Biochemist: The target is a Bradyrhizobium HicA family toxin from a type II toxin-antitoxin system: MSQIDKLKDSFGDCRGTYRYRDFERLITAMGFAQLRAGKTGGSRRKFMHGMTKSMIFLDEPHDGEMRPAMVRRLQEQLENLGLL

The starting binder is a nanobody: QVQLQESGGGLVQPGGSLRLSCIASGRGVSIYEYGWFRQVPGKERTFVSGITAIFGNTYYVNSVKGRFTISRDRAKNTVYLQMNSLKPEDTAVYYCAALDLSSGTEYWGQGTQVTVSS

Predicted structure:
């Protein structure tokens, strides 16, 4: 089982907070690329899946930990894309 | 200048296997991300599997996980899709795609027919 497979399982099974850097690593391995933040970017992040053109939008957490509501939303989004 | 040539499609019984190949030629083909898509007549082309450019991480749509395996031979600039435990719903034209993430440029092959029927 690869490092990415382990991240995929841990994110898919997560019911609490999740480390942003691990999530970023996971979706990058899934083929997402971060699009350039606009001039008002701040903590906002936009990712596009290169093969499918699907988009992920989120605010990067200040403390590096994604909150449970954000985790659940992104789990659902990835599941709907067939990537989880 | 980039060209993708698929091969390996055909007619197979349910439960059977096929291996698709995609040979890439042209500038930059060694550093692109590759994927497989499929299309049933009258429907949109849908994603099947991908392999990332740098790390070679593989990913799949849920319906093919555990049955299909994408791989890459960098020396031959060839990407493969090993399809096992084939089902009638896998019947489609399969397309190889390449993506230059730095420019957003996409390249597509001509497609190869896969038919799964008894």
């Amino acid at each position: 089982m690869s490092q990415i497979d382990k991240l995929k399982d841990s994110f898919g099974d997560c019911r609490g907070t999740y480390r942003y850097r691990d999530f970023e690593r996971l979706i990058t391995a899934m083929g997402f690329a971060q699009l350039r933040a606009g001039k008002t970017g701040g903590s906002r992040r936009k990712f596009m899946h290169g093969m499918t053109k699907s988009m992920i939008f989120l605010d990067e957490p200040h403390d590096g930990e994604m909150r449970p509501a954000m985790v659940r939303r992104l789990q659902e989004q990835l599941e709907n894309l067939g990537l989880l | 200048q980039v060209q993708l040539q698929e091969s390996g499609g055909g007619l197979v019984q349910p439960g059977g296997s096929l291996r698709l190949s995609c040979i890439a030629s042209g500038r930059g083909v060694s550093i692109y991300e590759y994927g497989w898509f499929r299309q049933v007549p009258g429907k949109e082309r849908t994603f099947v599997s991908g392999i990332t450019a740098i790390f070679g991480n593989t990913y799949y749509v849920n319906s093919v996980k555990g049955r299909f395996t994408i791989s890459r031979d960098r020396a031959k600039n060839t990407v493969y899709l090993q399809m096992n435990s084939l089902k009638p719903e896998d019947t489609a034209v399969y397309y190889c795609a390449a993506l230059d993430l730095s420019s957003g440029t996409e390249y597509w092959g001509q497609g190869t027919q896969v038919t799964v029927s008894s």

Where do they meet?

Structural biologist: Around the target's Gly50 to Thr52 loop, its flanking His49 and Lys53, the helix end at Ala29 to Gly31, and the C-terminal tail. The binder's Glu33, Phe37 and Phe47 gather around target Met51. Numbering runs sequentially along each chain, without an antibody scheme. All structures and outcomes here are computed predictions, untested by experiment.

Biochemist: What does the first round, Tyr59Val + Ala98Trp, do to the binder?

Structural biologist: Tyr59 in CDR2 rests against target Met30, Gly31, His49 and Leu83, while Ala98 in CDR3 grazes Met51. Predicted affinity is lower, and no reliable pose emerges. Valine may be too small to span that patch, or tryptophan too bulky. The start remains the working design.

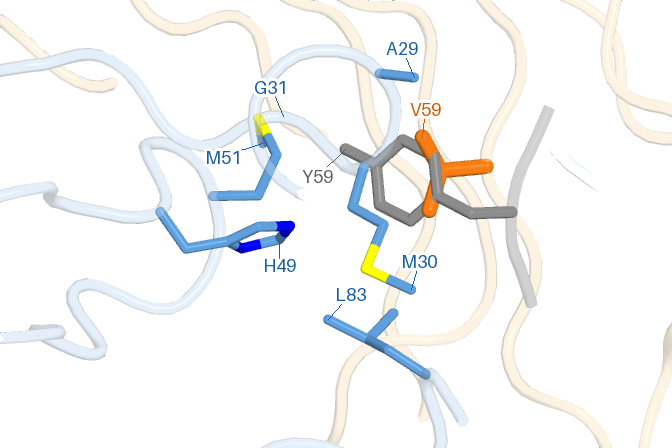
Tyr59Val, with the old side chain gray, the new one orange, and target residues including Met30, His49 and Leu83 blue. Throughout, dashed lines are the polar contacts of just the one model drawn; the text counts only contacts that most of the models share.

Biochemist: And Tyr59Asn + Glu106Pro?

Structural biologist: This removes the same ring, plus the salt bridge from CDR3's Glu106 to target Lys53. Again predicted affinity is lower, with the binder's placement uncertain. Losing Tyr59 is the common suspect, though proline could also distort CDR3.

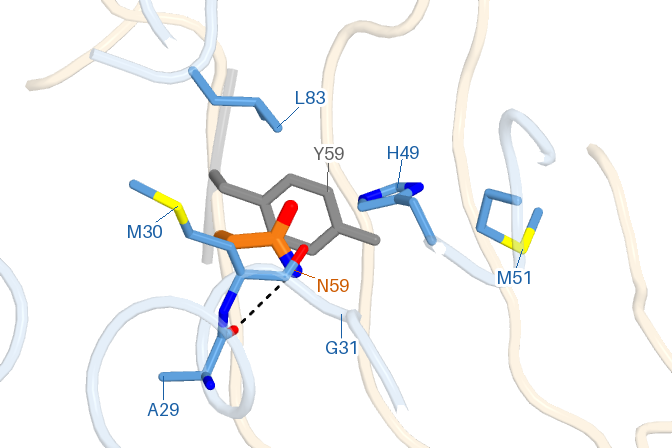
Tyr59Asn beside target Met30, His49 and Leu83.

Biochemist: What about Asn57Phe + Glu106Lys?

Structural biologist: Asn57 in CDR2 touches target Ala29, and Glu106 pairs with Lys53. Predicted affinity is much higher, making this the working design. In a shifted pose, Phe57 lies against target Lys8 and Met30, while Lys106 contacts Met51 and hydrogen-bonds to its backbone. Binder Phe55 gains target Ile4 and Ala29, and binder Thr52 takes over Met30 from Tyr59. Nonpolar burial and the backbone bond could both contribute.

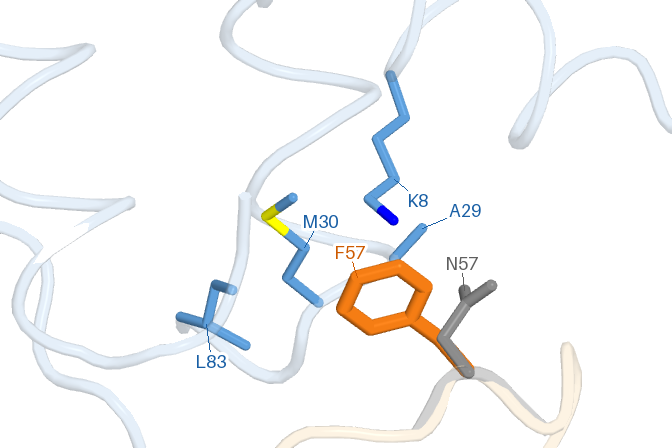
Asn57Phe near target Lys8, Ala29 and Met30, with the old binder laid onto the new pose.

Biochemist: How does Glu33Val + Phe57Ile fare?

Structural biologist: Glu33 in CDR1 leans on target Met51, and Phe57 on Lys8 and Met30. The pair gives much lower predicted affinity and no dependable pose. Branched side chains may fit these surfaces poorly.

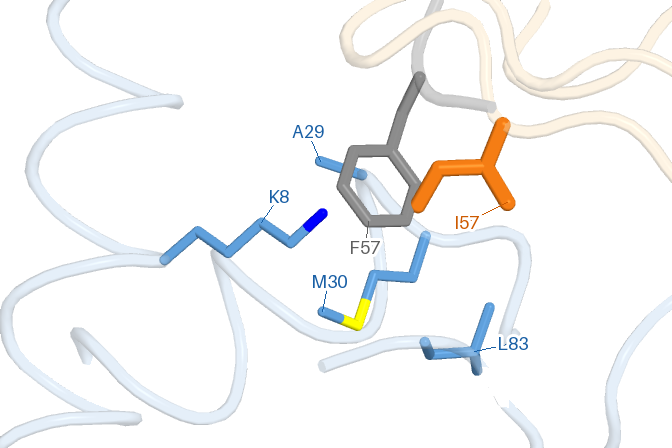
Phe57Ile beside target Lys8, Ala29 and Met30.

Biochemist: What happens with Tyr34Ala + Leu99Trp?

Structural biologist: Tyr34 in CDR1 brushes target Met51, and Leu99 in CDR3 covers Gly50 and Met51. Predicted affinity is far lower, and the complex is poorly defined. Tryptophan might crowd the target loop, or alanine might leave CDR1 unsupported.

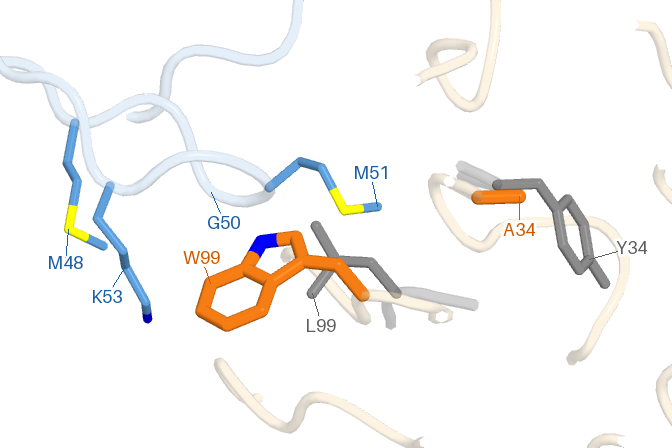
Leu99Trp + Tyr34Ala around target Gly50, Met51 and Lys53.

Biochemist: And Phe55Val + Phe57Glu?

Structural biologist: These CDR2 rings cover target Ile4 and Ala29, and Lys8 and Met30, respectively. Without them, predicted affinity is lower. The binder shifts, Val55 has no lasting contact, and Glu57 only skims Ile4 and Ala29. Lost nonpolar packing is the likely cost.

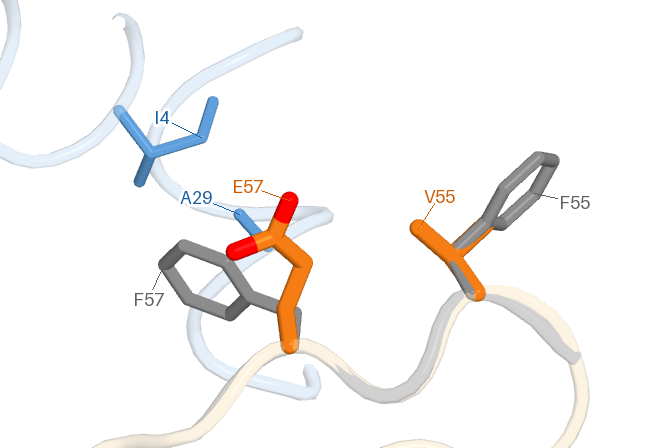
Phe57Glu + Phe55Val near target Ile4 and Ala29, with the old binder laid onto the new pose.

Biochemist: What does Leu99Gly + Gly104Lys do?

Structural biologist: In CDR3, Leu99 sits on target Gly50 and Met51, and Gly104 just reaches Lys53. Predicted affinity comes out lower. Gly99 scarcely meets Met51, and Lys104 finds no stable partner. Binder Lys65 gains target Gly82, apparently too little to compensate.

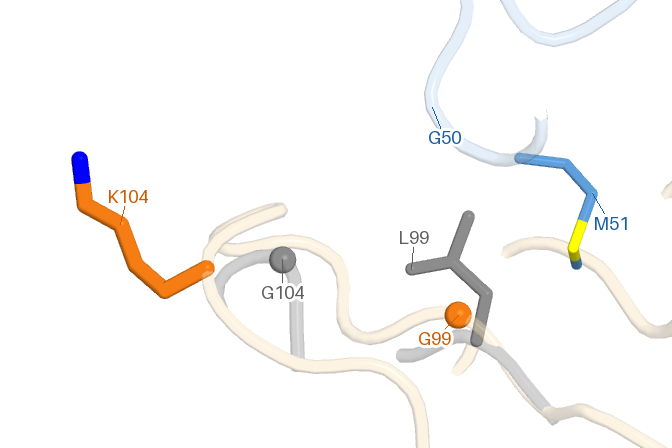
Leu99Gly + Gly104Lys beside target Gly50 and Met51.

Biochemist: How about Gly35Met + Tyr59Phe?

Structural biologist: Gly35 in CDR1 lightly touches target Met51, while Tyr59 now rests on His49, Gly82 and Leu83. Predicted affinity is much lower, with no trustworthy pose. Methionine may lack room, or the tyrosine hydroxyl may matter; this round cannot separate the two.

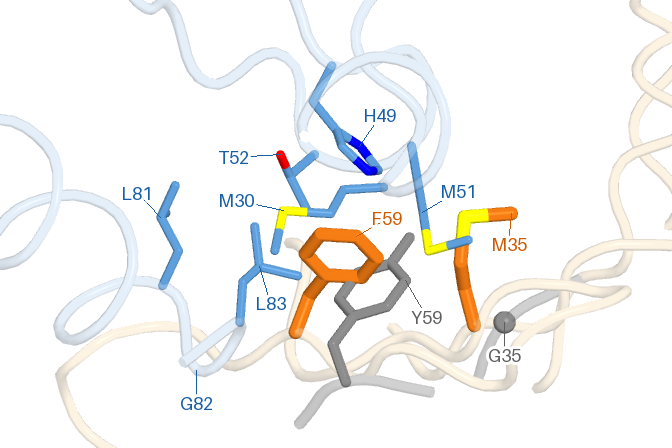
Tyr59Phe + Gly35Met among target His49, Met51, Gly82 and Leu83.

Biochemist: And Tyr34Met + Phe57Val?

Structural biologist: Tyr34 grazes target Met51, and Phe57 covers Lys8 and Met30. The result is lower predicted affinity. Met34 keeps the light touch, while Val57 contacts Ala29 and Met30 but gives up Lys8, suggesting that the ring's reach is useful.

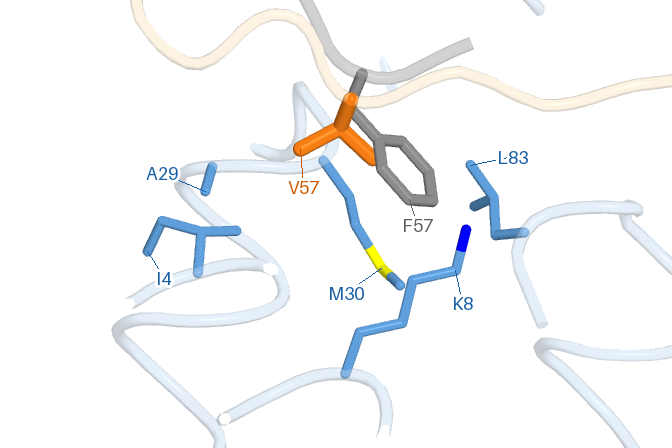
Phe57Val near target Lys8, Ala29 and Met30.

Biochemist: What comes of Glu33Asp + Phe57Glu?

Structural biologist: Glu33 lies against target Met51, and Phe57 against Lys8 and Met30. Predicted affinity is lower here too. The shorter Asp33 only brushes Gly31 and Met51. Glu57 contacts Ile4 and forms a salt bridge with Lys8, but sits near target Asp5. Repulsion and thinner packing may outweigh the bridge.

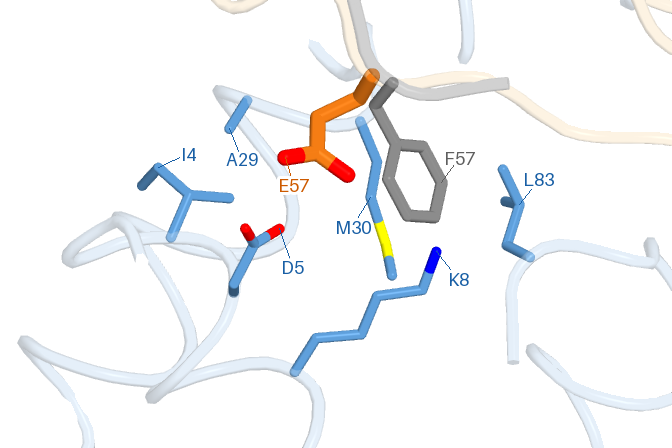
Phe57Glu beside target Ile4, Asp5 and Lys8.

Biochemist: What about Phe57Gly + Leu101Arg?

Structural biologist: Phe57 spans target Lys8 and Met30, and Leu101 in CDR3 skims Gly31. This round yields lower predicted affinity. Arg101 hydrogen-bonds to the Gly31 backbone, but the pose moves, Gly57 has no steady partner, and binder Thr52 and Phe55 lose their packing. The ring may help seat its CDR2 neighbours.

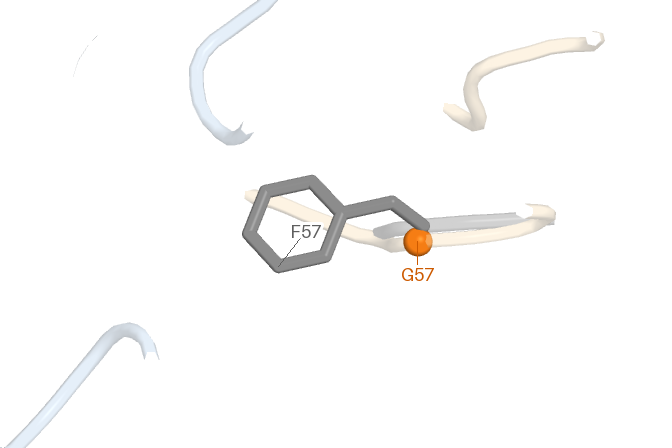
Phe57Gly, with the old binder laid onto the new pose and no target residue close enough to draw.

Biochemist: And Tyr34Asn + Gly35Ser?

Structural biologist: Both original residues make only glancing contact with target Met51. Predicted affinity is far lower, and no clear pose forms. Such faint contacts don't explain it; these positions may support the nanobody's own structure.

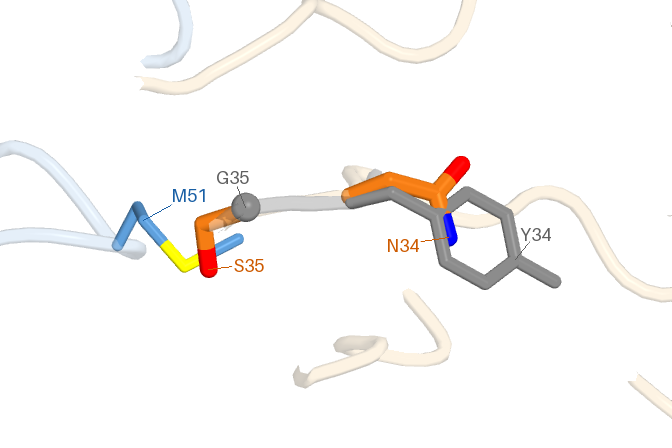
Gly35Ser + Tyr34Asn near target Met51, with the variant laid onto the earlier pose.

Biochemist: How does Gly35Lys + Phe57Leu turn out?

Structural biologist: Gly35 borders target Met51, and Phe57 presses on Lys8 and Met30. Predicted affinity is much lower, with the docking unresolved. A long charged chain may not fit where glycine was, although the lost ring is also a suspect.

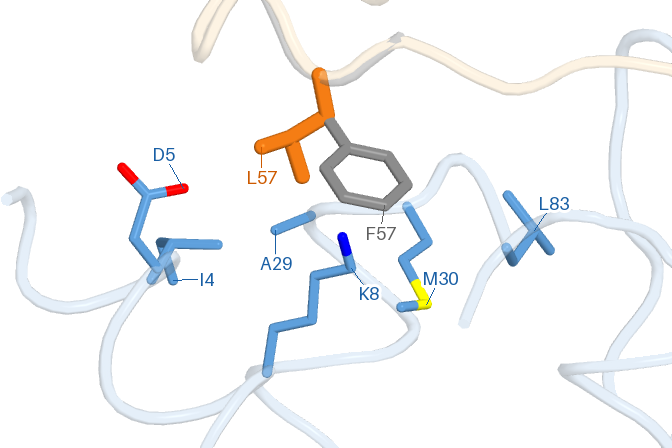
Phe57Leu near target Ile4, Lys8 and Met30, with the variant laid onto the earlier pose.

Biochemist: What does Leu99Tyr + Gly104Val give?

Structural biologist: Leu99 covers target Gly50 and Met51, and Gly104 grazes Lys53. Predicted affinity is about unchanged, so the working design stays. Tyr99 keeps the Gly50 contact, while Val104 holds none consistently. Tyrosine seems an adequate substitute against this loop.

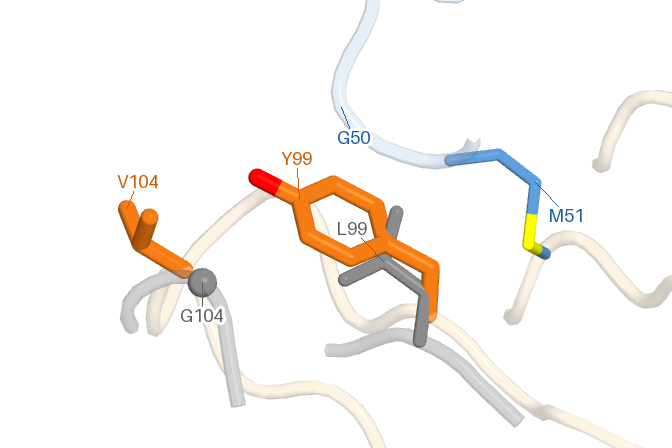
Leu99Tyr + Gly104Val beside target Gly50 and Met51.

Biochemist: And Tyr59Asn + Leu99Ala?

Structural biologist: Tyr59 meets target His49, Gly82 and Leu83, and Leu99 meets Gly50 and Met51. Shrinking both leaves predicted affinity far lower, without a credible pose. Probably too much packing surface disappears at once.

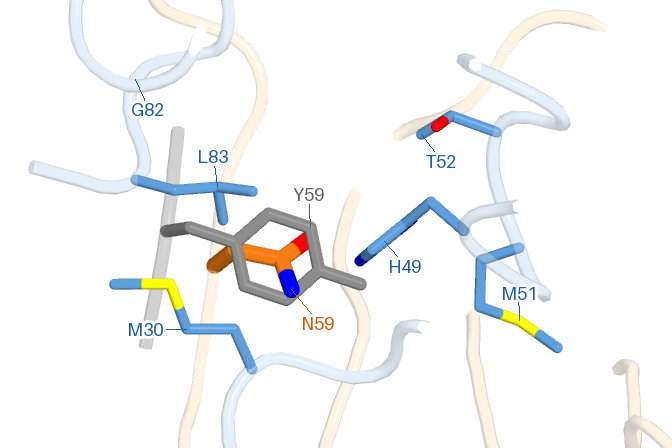
Tyr59Asn among target His49, Gly82 and Leu83.

Biochemist: What about Thr52Ile + Ser103Thr?

Structural biologist: The binder's Thr52, in CDR2, rests on target Met30, while Ser103 in CDR3 has no regular contact. Predicted affinity is higher, and both edits join the working design. Ile52 only brushes Ala29, Met30 and Gly31, and Thr103 remains unengaged. Elsewhere, binder Tyr32 gains contact with target Gly31 and a hydrogen bond to the Thr28 backbone, and binder Asn62 bonds to the target's Glu79 backbone. The benefit may therefore be indirect.

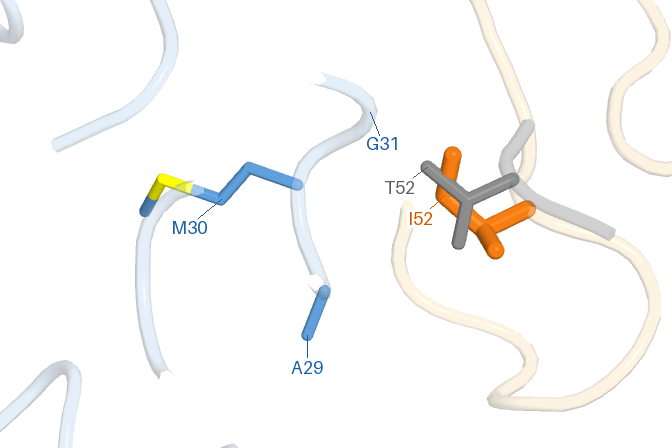
Thr52Ile beside target Ala29, Met30 and Gly31.

Biochemist: How does Phe55Tyr + Tyr59Gly fare?

Structural biologist: Phe55 covers target Ile4 and Ala29. Tyr59 lies against His49 and Leu83, and now hydrogen-bonds to His49. Predicted affinity is much lower, and the binder cannot be placed reliably. Removing Tyr59's side chain is a plausible cause, though the added hydroxyl at 55 may contribute.

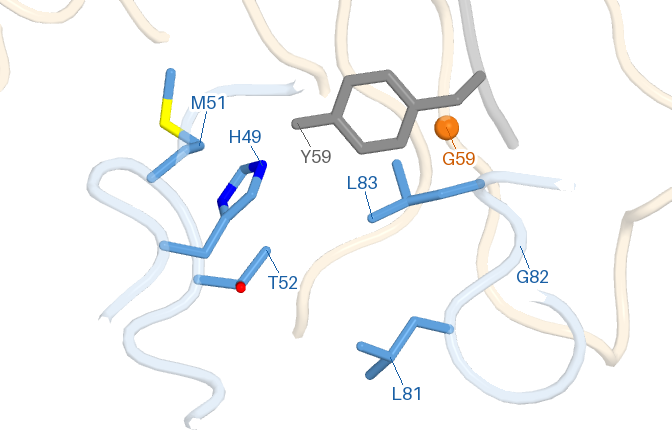
Tyr59Gly near target His49, Gly82 and Leu83.

Biochemist: And Gly56Asp + Lys106Arg?

Structural biologist: Gly56 in CDR2 has no steady partner, while Lys106 touches target Met51 and bonds to its backbone. Predicted affinity is much higher, and the working design takes both edits. Arg106 keeps those interactions and also lies against target Lys53, despite their like charges. Binder Ile52, Tyr59 and Ala97 gain packing with target Met30, Gly82 and Met51 respectively, though some contacts near the target's tail lapse. Arginine's broad, flat end may seat better. Asp56 makes no lasting contact but could help by shaping CDR2.

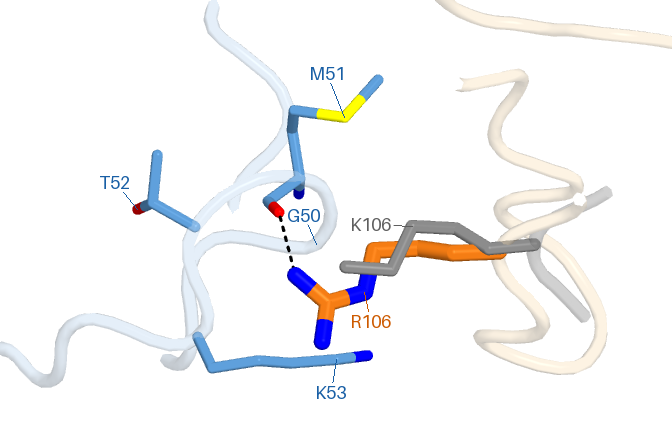
Lys106Arg beside target Gly50, Met51, Thr52 and Lys53.

Biochemist: What happens with Ile52Thr + Leu101Pro?

Structural biologist: Ile52 sits on target Met30, and Leu101 now rests on Gly31. Predicted affinity is lower. Binder Thr52 still meets Met30, but Pro101 disengages, and binder Tyr32 loses target Gly31 and its hydrogen bonds to the Thr28 and Ala29 backbones. Either edit might unsettle Tyr32.

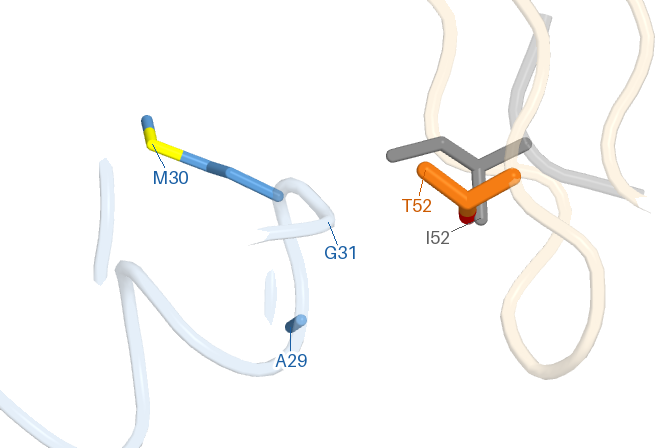
Ile52Thr near target Ala29, Met30 and Gly31.

Biochemist: Which design is best overall?

Structural biologist: The one carrying Thr52Ile + Gly56Asp + Asn57Phe + Ser103Thr + Glu106Arg. Its interface is confidently modelled, and its predicted affinity is much higher than at the start. Its sequence is: QVQLQESGGGLVQPGGSLRLSCIASGRGVSIYEYGWFRQVPGKERTFVSGIIAIFDFTYYVNSVKGRFTISRDRAKNTVYLQMNSLKPEDTAVYYCAALDLSTGTRYWGQGTQVTVSS

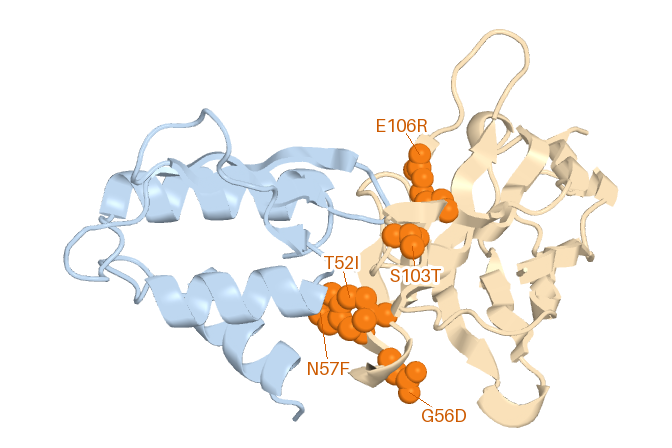
The whole final complex, with the target pale blue, the binder pale orange, and side chains that differ from the start as orange spheres.

Biochemist: So what does this target want from a binder?

Structural biologist: The predictions favor broad packing, supported by hydrogen bonds to the target's backbone. In CDR2, that means aromatic Phe55 and Phe57 over target Ile4, Lys8 and Ala29, nonpolar Ile52 on Met30, and Tyr59 between His49 and the tail. Target Met51 is best surrounded by binder Glu33, Phe37, Phe47 and Leu99, with tyrosine tolerated at 99. At 106, the favored side chain is a long hydrogen-bond donor reaching the Met51 backbone, arginine in the best design. Binder Tyr32 and Leu101 complete the interface around target Gly31.

The predictions argue against replacing Tyr59, putting aliphatic or acidic residues or glycine at 57, shrinking Leu99, or disturbing binder positions 33 to 35. Salt bridges alone are a poor guide, since predicted affinity is higher in a round that loses one and lower in a round that gains one. Because the edits all come in pairs, each single-position preference remains an inference.